Scientist: How can a small protein grip a surface that mixes greasy aromatic rings with charged groups and exposed backbone? That is the problem posed by Copper resistance protein B, and our starting point is a 65-residue minibinder.

The target is: MKQLKLSKSFSLLMLTGASLISFPLLAQSEMAQMNSAKMQPQGGSAPKDARDPHAYSAGTTLTEGPYALEGNERLTLADEHPFYALLGDRLEYNEQANAGVFDLQAWYGTTFDRLVIKTEGDFSEGSIEENQTDILWGHAVSAYWDTQAGVRLDYNKEGENRQWLAFGLQGLAPYWFELDMTAYVGERGNTAFTLEAEYELLLTQKLIIQPRAEITLYGKKDKQNELGSGLSSSAIGFRVRYEFTRQFAPYIGVEWSNKFGNTADYATSRGQSSNNTAFVAGIKFWF

The starting binder is: MEILLFFVLDNGEPQPIFVVRDDDGKVEYMSAPNFIRNAHKYGITPEEAARELERHLEEYEEARR

Co-folded model of the target and the binder:
Amino acid sequence: MKQLKLSKSFSLLMLTGASLISFPLLAQSEMAQMNSAKMQPQGGSAPKDARDPHAYSAGTTLTEGPYALEGNERLTLADEHPFYALLGDRLEYNEQANAGVFDLQAWYGTTFDRLVIKTEGDFSEGSIEENQTDILWGHAVSAYWDTQAGVRLDYNKEGENRQWLAFGLQGLAPYWFELDMTAYVGERGNTAFTLEAEYELLLTQKLIIQPRAEITLYGKKDKQNELGSGLSSSAIGFRVRYEFTRQFAPYIGVEWSNKFGNTADYATSRGQSSNNTAFVAGIKFWF
Amino acid sequence: MEILLFFVLDNGEPQPIFVVRDDDGKVEYMSAPNFIRNAHKYGITPEEAARELERHLEEYEEARR
């Protein structure tokens, strides 16, 4: 049987909210139905006319060949080794806001339990205007989903800093949308919810269009930080990136952002628009 | 480095096993959760790993008929 090799590039983690039995069962069912693509080098897809049940192991089995387990040897998985990664999802410039935006994630730990640090914010005129940092324990509940729990720390240059407990879901939804959903509980009954979704459309092996969407809701008005209750903000964008390597890809794009309810009222009271269209340019990288 | 995908039947259900062989010949056997979560270490994304897994599982199931 032929070795089937995987090409590269970036991650979603599995989350326990998908501990709904249906996600793992649905993923198993859809795995049987999902389409395929040929990949090389190291083996790629099975030969076009292969009818062998093991066609995707490069002509080898676990009973014969260079990867064979000896006699009654038990298959031992390497699931307790620590791993780490750094993902720079966005380091970008937003033309409308005349501001830099960063969105970074790092993790360290085993397959099933890991420390996850996510940091996101913007800066202008040499200083950080806003920053959110999540420090999370990530726990795998399926191949595609993690639960996450921990704390969120907010920095606001011209407002009040906030601290939150965080409870999240991150993973790959059907059709391979990358989803990141987090609920937050803060002081004095403050609550928040964020949802981020990303998708990748391959135009070529190196040229990718990435739709991205984000929404934020708050359970309680926060006048000091000019945030209304309910749906507070959204952003939708399209980024076209070129992958010089799998780990490094500059991009350009467009983003539409919107503020709602009292969040919009706070913005318009400052003479700002409640909706904006921005040209963005930046880089995506990972290690 | 080589990355292979095997399927082992468990109660009639194919279970994917990723096999990674480094340039020194050291072989590691990884479950799907293990490989997909750590795919960045191997220069690929979890999405790519998941798509390849699903594609090869479909072809594996068709080959079994």

Colleague: All structures and outcomes here are computed, with no affinity measured. We compare each mutant with the reference, the best binder design so far.

Scientist: What happens with H40R in the first helix and G43R in the following loop?

Colleague: The pair is predicted to impair binding. His40 rests against target Trp107 and Trp286, while Gly43 only grazes the target. The mutant has no reliable pose, so neither mutation can be singled out.

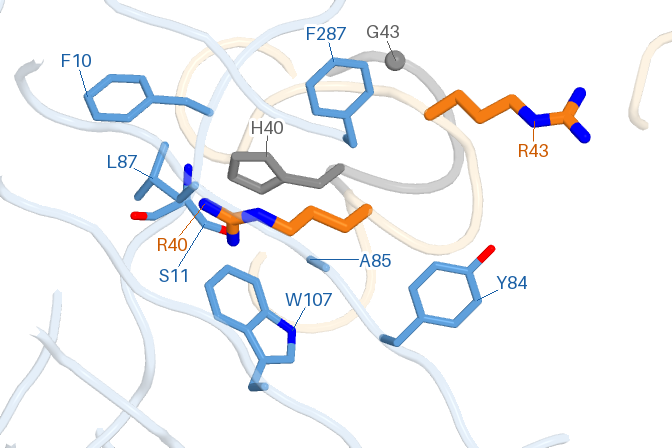
H40R and G43R are overlaid on the earlier pose near target Leu87 and Trp107, with old side chains gray, new ones orange and target residues blue. Each close-up shows one of several predicted models, with close polar atoms joined by dashes; the discussion ignores those that don't recur across predictions.

Scientist: And E54D, in the second helix?

Colleague: The prediction hardly moves. The shorter aspartate loses a hydrogen bond to target Tyr144 but still lies against target Trp176 in a shifted pose, so that bond seems dispensable.

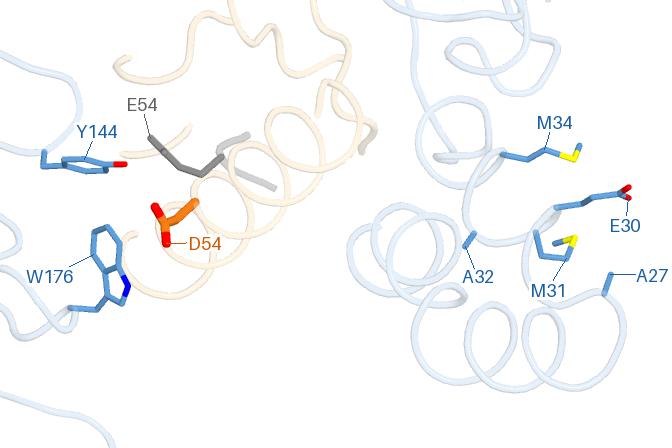
E54D is shown with target Tyr144 and Trp176.

Scientist: What about R37I, in the first helix?

Colleague: It is expected to make little difference. Arg37 forms a salt bridge with target Asp146 and hydrogen bonds to target backbone, but sits near the positive target Arg114. Isoleucine instead packs against target Phe83 and Arg114, while binder Lys41 leaves Phe83. Relief from repulsion may offset the lost bonds.

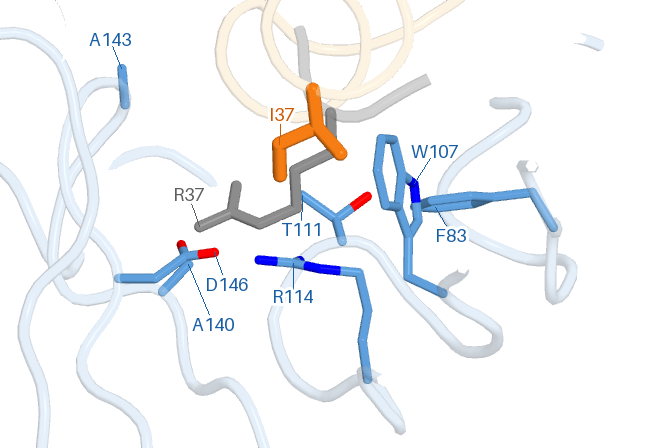
R37I is shown with target Phe83, Arg114 and Asp146.

Scientist: Suppose we combine R37M with A50F, in the second helix?

Colleague: That brings a large predicted loss, with no dependable pose. Ala50 nestles against target Tyr144 and Trp176, where a phenyl ring may not fit. Since isoleucine is tolerated at 37, I suspect crowding at 50, but neither mutation is tested alone.

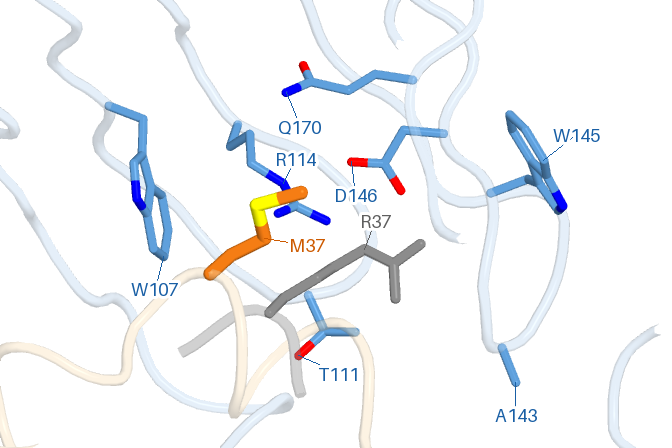
R37M is shown with target Arg114 and Asp146.

Scientist: How do E54Q and E58I fare in the second helix?

Colleague: Together they are expected to hurt. Glu58 has no consistent target partner, and Glu54's bond to target Tyr144 already looks expendable. With the mutant's placement uncertain, the contacts don't explain this.

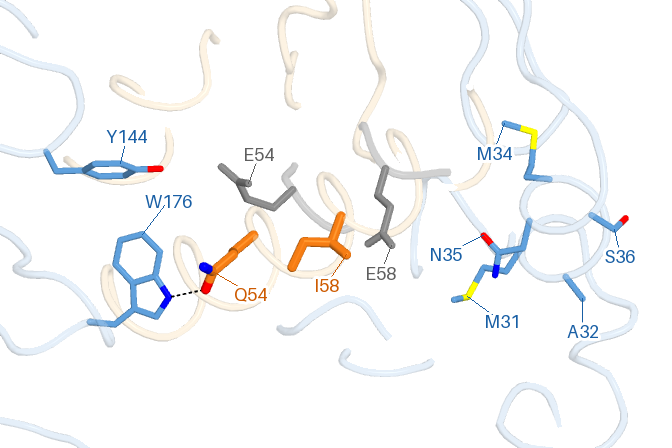
E54Q and E58I are shown with target Tyr144 and Trp176.

Scientist: Further along that helix, Y60V?

Colleague: Predicted binding stays about level. Tyr60 has no steady contact, whereas valine and binder Phe7 both meet target Tyr56 as the pose shifts, to no evident benefit.

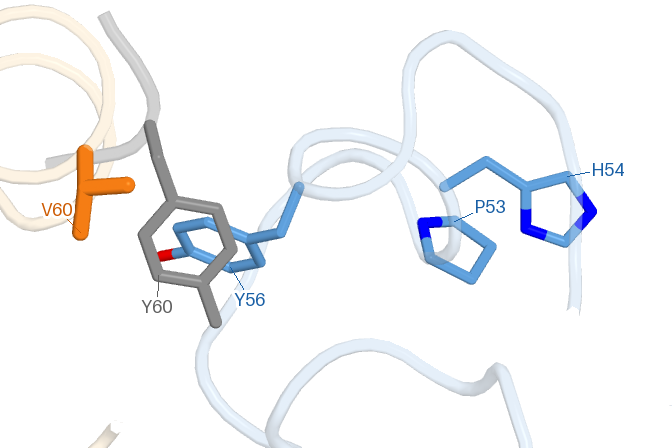
Y60V is shown with target His54 and Tyr56.

Scientist: And its neighbor, with E59R?

Colleague: The modelled interaction is essentially unchanged. Glu59 has no regular partner. Arginine lies against target Tyr56, with a hydrogen bond involving backbone, and binder Ala63 joins it there.

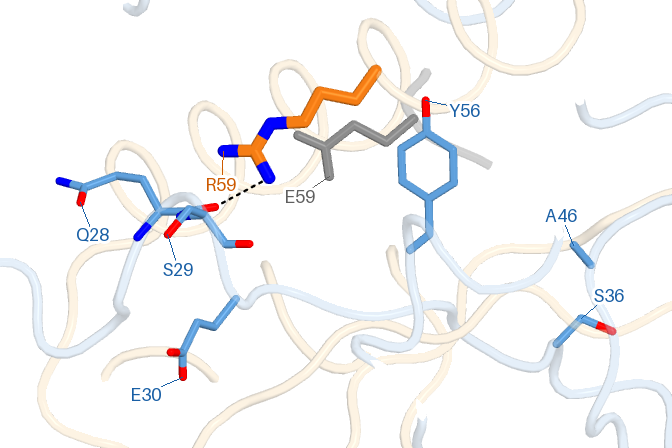
E59R is shown with target Ser36 and Tyr56.

Scientist: What does an aromatic ring do there, as in E59Y?

Colleague: It gives no clear predicted gain or loss. Tyrosine and binder Ala63 reach target Tyr56, and binder His40 meets target Leu87. Extra contact with Tyr56 seems to add little.

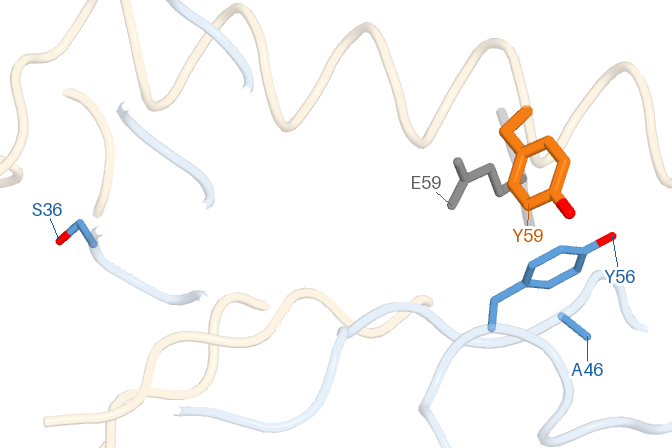
E59Y is shown with target Ala46 and Tyr56.

Scientist: Back in the first helix, K41N?

Colleague: This is predicted to improve binding, and becomes the reference. Lys41 leans on target Phe83. Asparagine hydrogen-bonds to the backbone of target Tyr84, while binder Tyr42 takes up contact with Phe83. A short amide probably suits the target strand's available backbone better than a long, flexible cation.

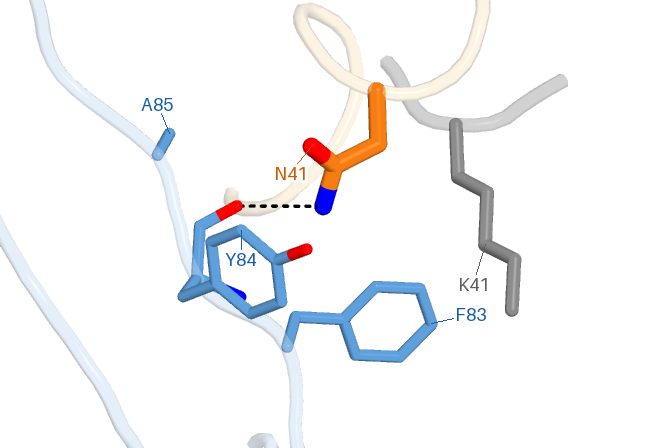
K41N is shown with target Phe83, Tyr84 and Ala85.

Scientist: What about F6W and M30F, in the first and third strands?

Colleague: The modelled interaction gets much weaker, and no trustworthy pose emerges. Phe6 lies along target Ser57, Thr60, Thr61 and Leu62, and Met30 touches target Phe83. Either larger ring could disturb the fit.

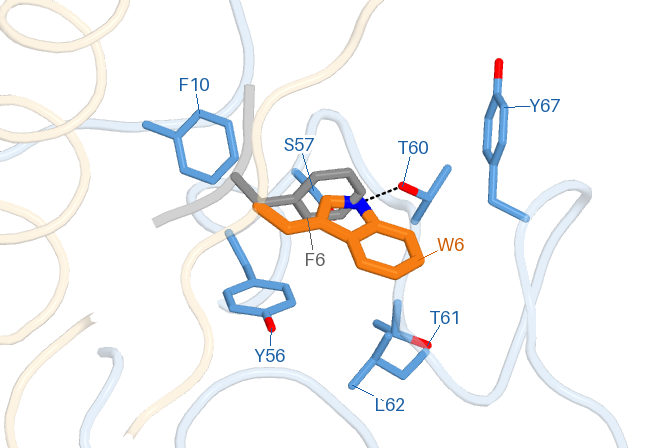
F6W is shown with target Ser57, Thr60, Thr61 and Leu62.

Scientist: And E47P, near the start of the second helix?

Colleague: It gives a predicted gain and is carried forward. Glu47 touches target Trp176 but sits near the acidic target Glu178 and Glu200. Proline packs against target Leu172 and Glu178, plausibly removing repulsion while fitting a helix's first turn. The pose also shifts: binder Asn38 gains a hydrogen bond to target Thr111, and binder Glu2 loses one to target Tyr67.

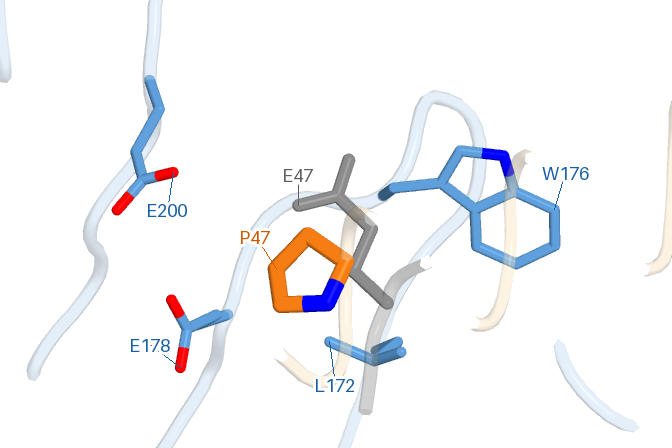
E47P is shown with target Leu172, Glu178 and Glu200.

Scientist: One turn along, R51I?

Colleague: It is expected to neither help nor hurt. Both side chains rest on target Trp176, suggesting that a hydrocarbon surface suffices. Binder Glu54 switches its hydrogen bond from Trp176 to target Tyr144, and some packing is lost elsewhere.

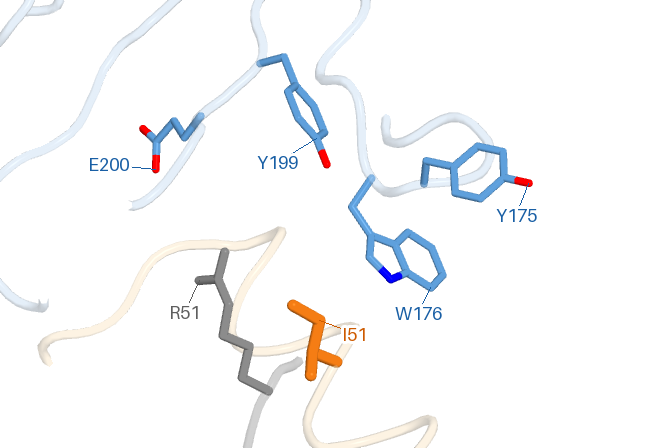
R51I is shown with target Tyr175 and Trp176.

Scientist: What if we reverse a charge in that helix, with E48R?

Colleague: The predicted result is about even. Glu48 pairs with target Arg246. In a shifted pose, arginine pairs with target Glu200 and Glu243 but approaches target Arg241, while binder Asp23 takes over Arg246. This mixed patch apparently accommodates either charge.

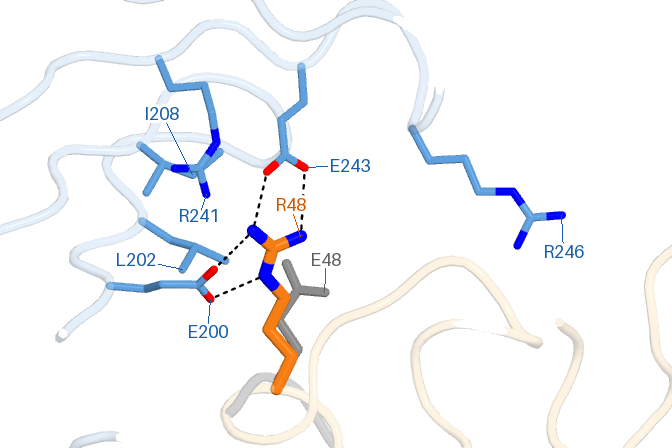
E48R is shown with target Glu200, Arg241, Glu243 and Arg246.

Scientist: How about P33A with N34H, early in the first helix?

Colleague: The modelled interaction gets stronger, making this the reference. Alanine keeps proline's contact with target Ala143 but loses target Phe112. Histidine retains asparagine's packing on target Asp79, Phe83 and Thr111, adds target Ala78, and hydrogen-bonds to Thr111 instead of Asp79. Binder Asn38 and Tyr42 leave Phe83. The polar ring may fill this spot better, though the credit belongs to the pair.

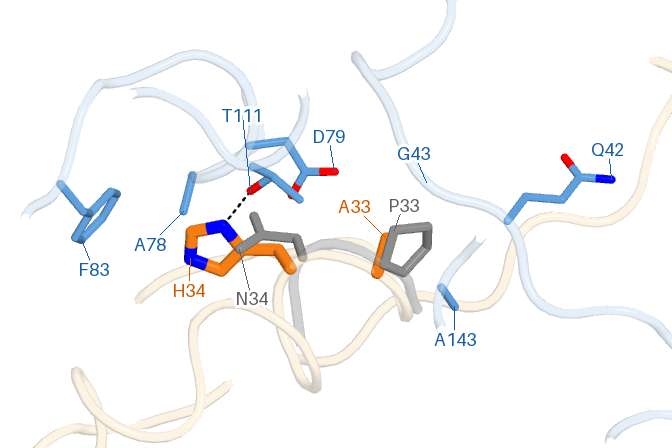
P33A and N34H are shown with target Ala78, Asp79, Thr111 and Ala143.

Scientist: And L5K, in the first strand, with R51M?

Colleague: Predicted binding holds roughly steady. Leu5 packs against target Ser57, Thr60 and Tyr67, whereas lysine hydrogen-bonds to the backbone of target Thr61 and Glu64, perhaps an even trade. Methionine preserves the contact with target Trp176.

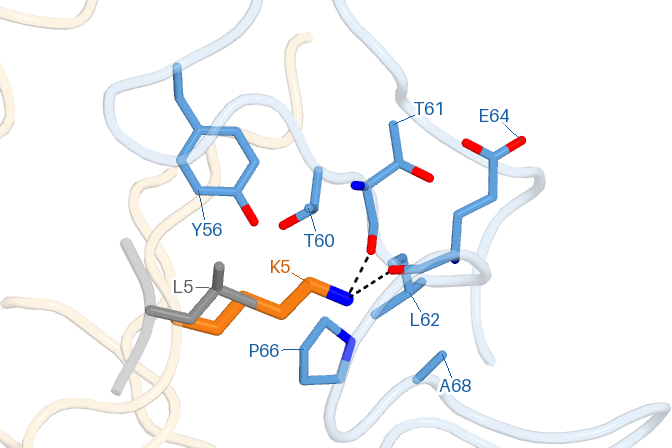
L5K is shown with target Thr60, Thr61 and Glu64.

Scientist: What does Q15E do in the second strand?

Colleague: It has no appreciable predicted effect. Glutamine skims target Gln42 and Pro47, and glutamate only brushes target Leu77, so the position looks peripheral.

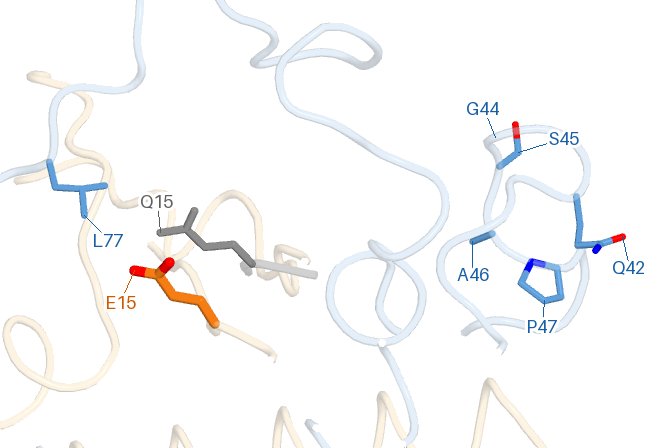
Q15E is shown with target Gln42, Pro47 and Leu77.

Scientist: Which design comes out best overall?

Colleague: The one carrying P33A, N34H, K41N and E47P. Its interface is confidently modelled, and it shows a large predicted gain over the start.

Its sequence is: MEILLFFVLDNGEPQPIFVVRDDDGKVEYMSAAHFIRNAHNYGITPPEAARELERHLEEYEEARR

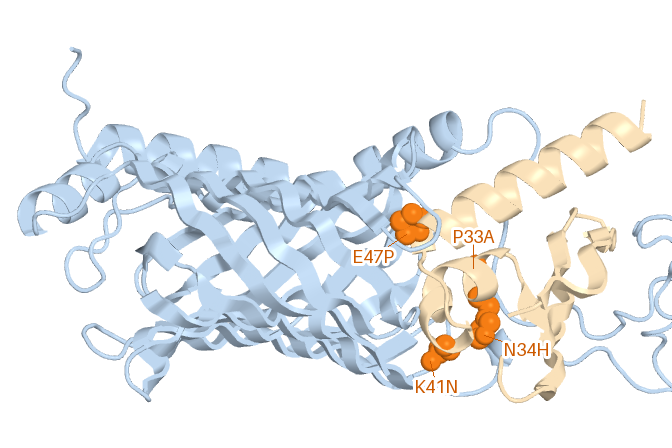
The final complex has the target in pale blue, the binder in pale orange and the changed side chains as orange spheres.

Scientist: So what does this target want from a binder?

Colleague: The predictions favor a short amide at binder position 41 for the backbone of target Tyr84, and proline rather than glutamate at 47, beside target Leu172 and Glu178. They also favor Ala33 and His34 together, against target Ala143 and the patch around Asp79 and Thr111.

Other modelled supports are binder Tyr29 along target Tyr67, Leu75 and Ala78, binder His40 against target Trp286, and binder Arg37 at target Asp146, although isoleucine is tolerated at 37. Target Trp176 is covered by the binder's small Ala50, its Glu54 and a side chain at 51 that offers hydrocarbon surface, charged or not.

The predictions argue against the bulkier combinations at binder positions 6 and 30, 37 and 50, or 40 and 43, and against E54Q with E58I, though only as pairs. Simply adding contacts from positions 59 or 60 is expected to bring little.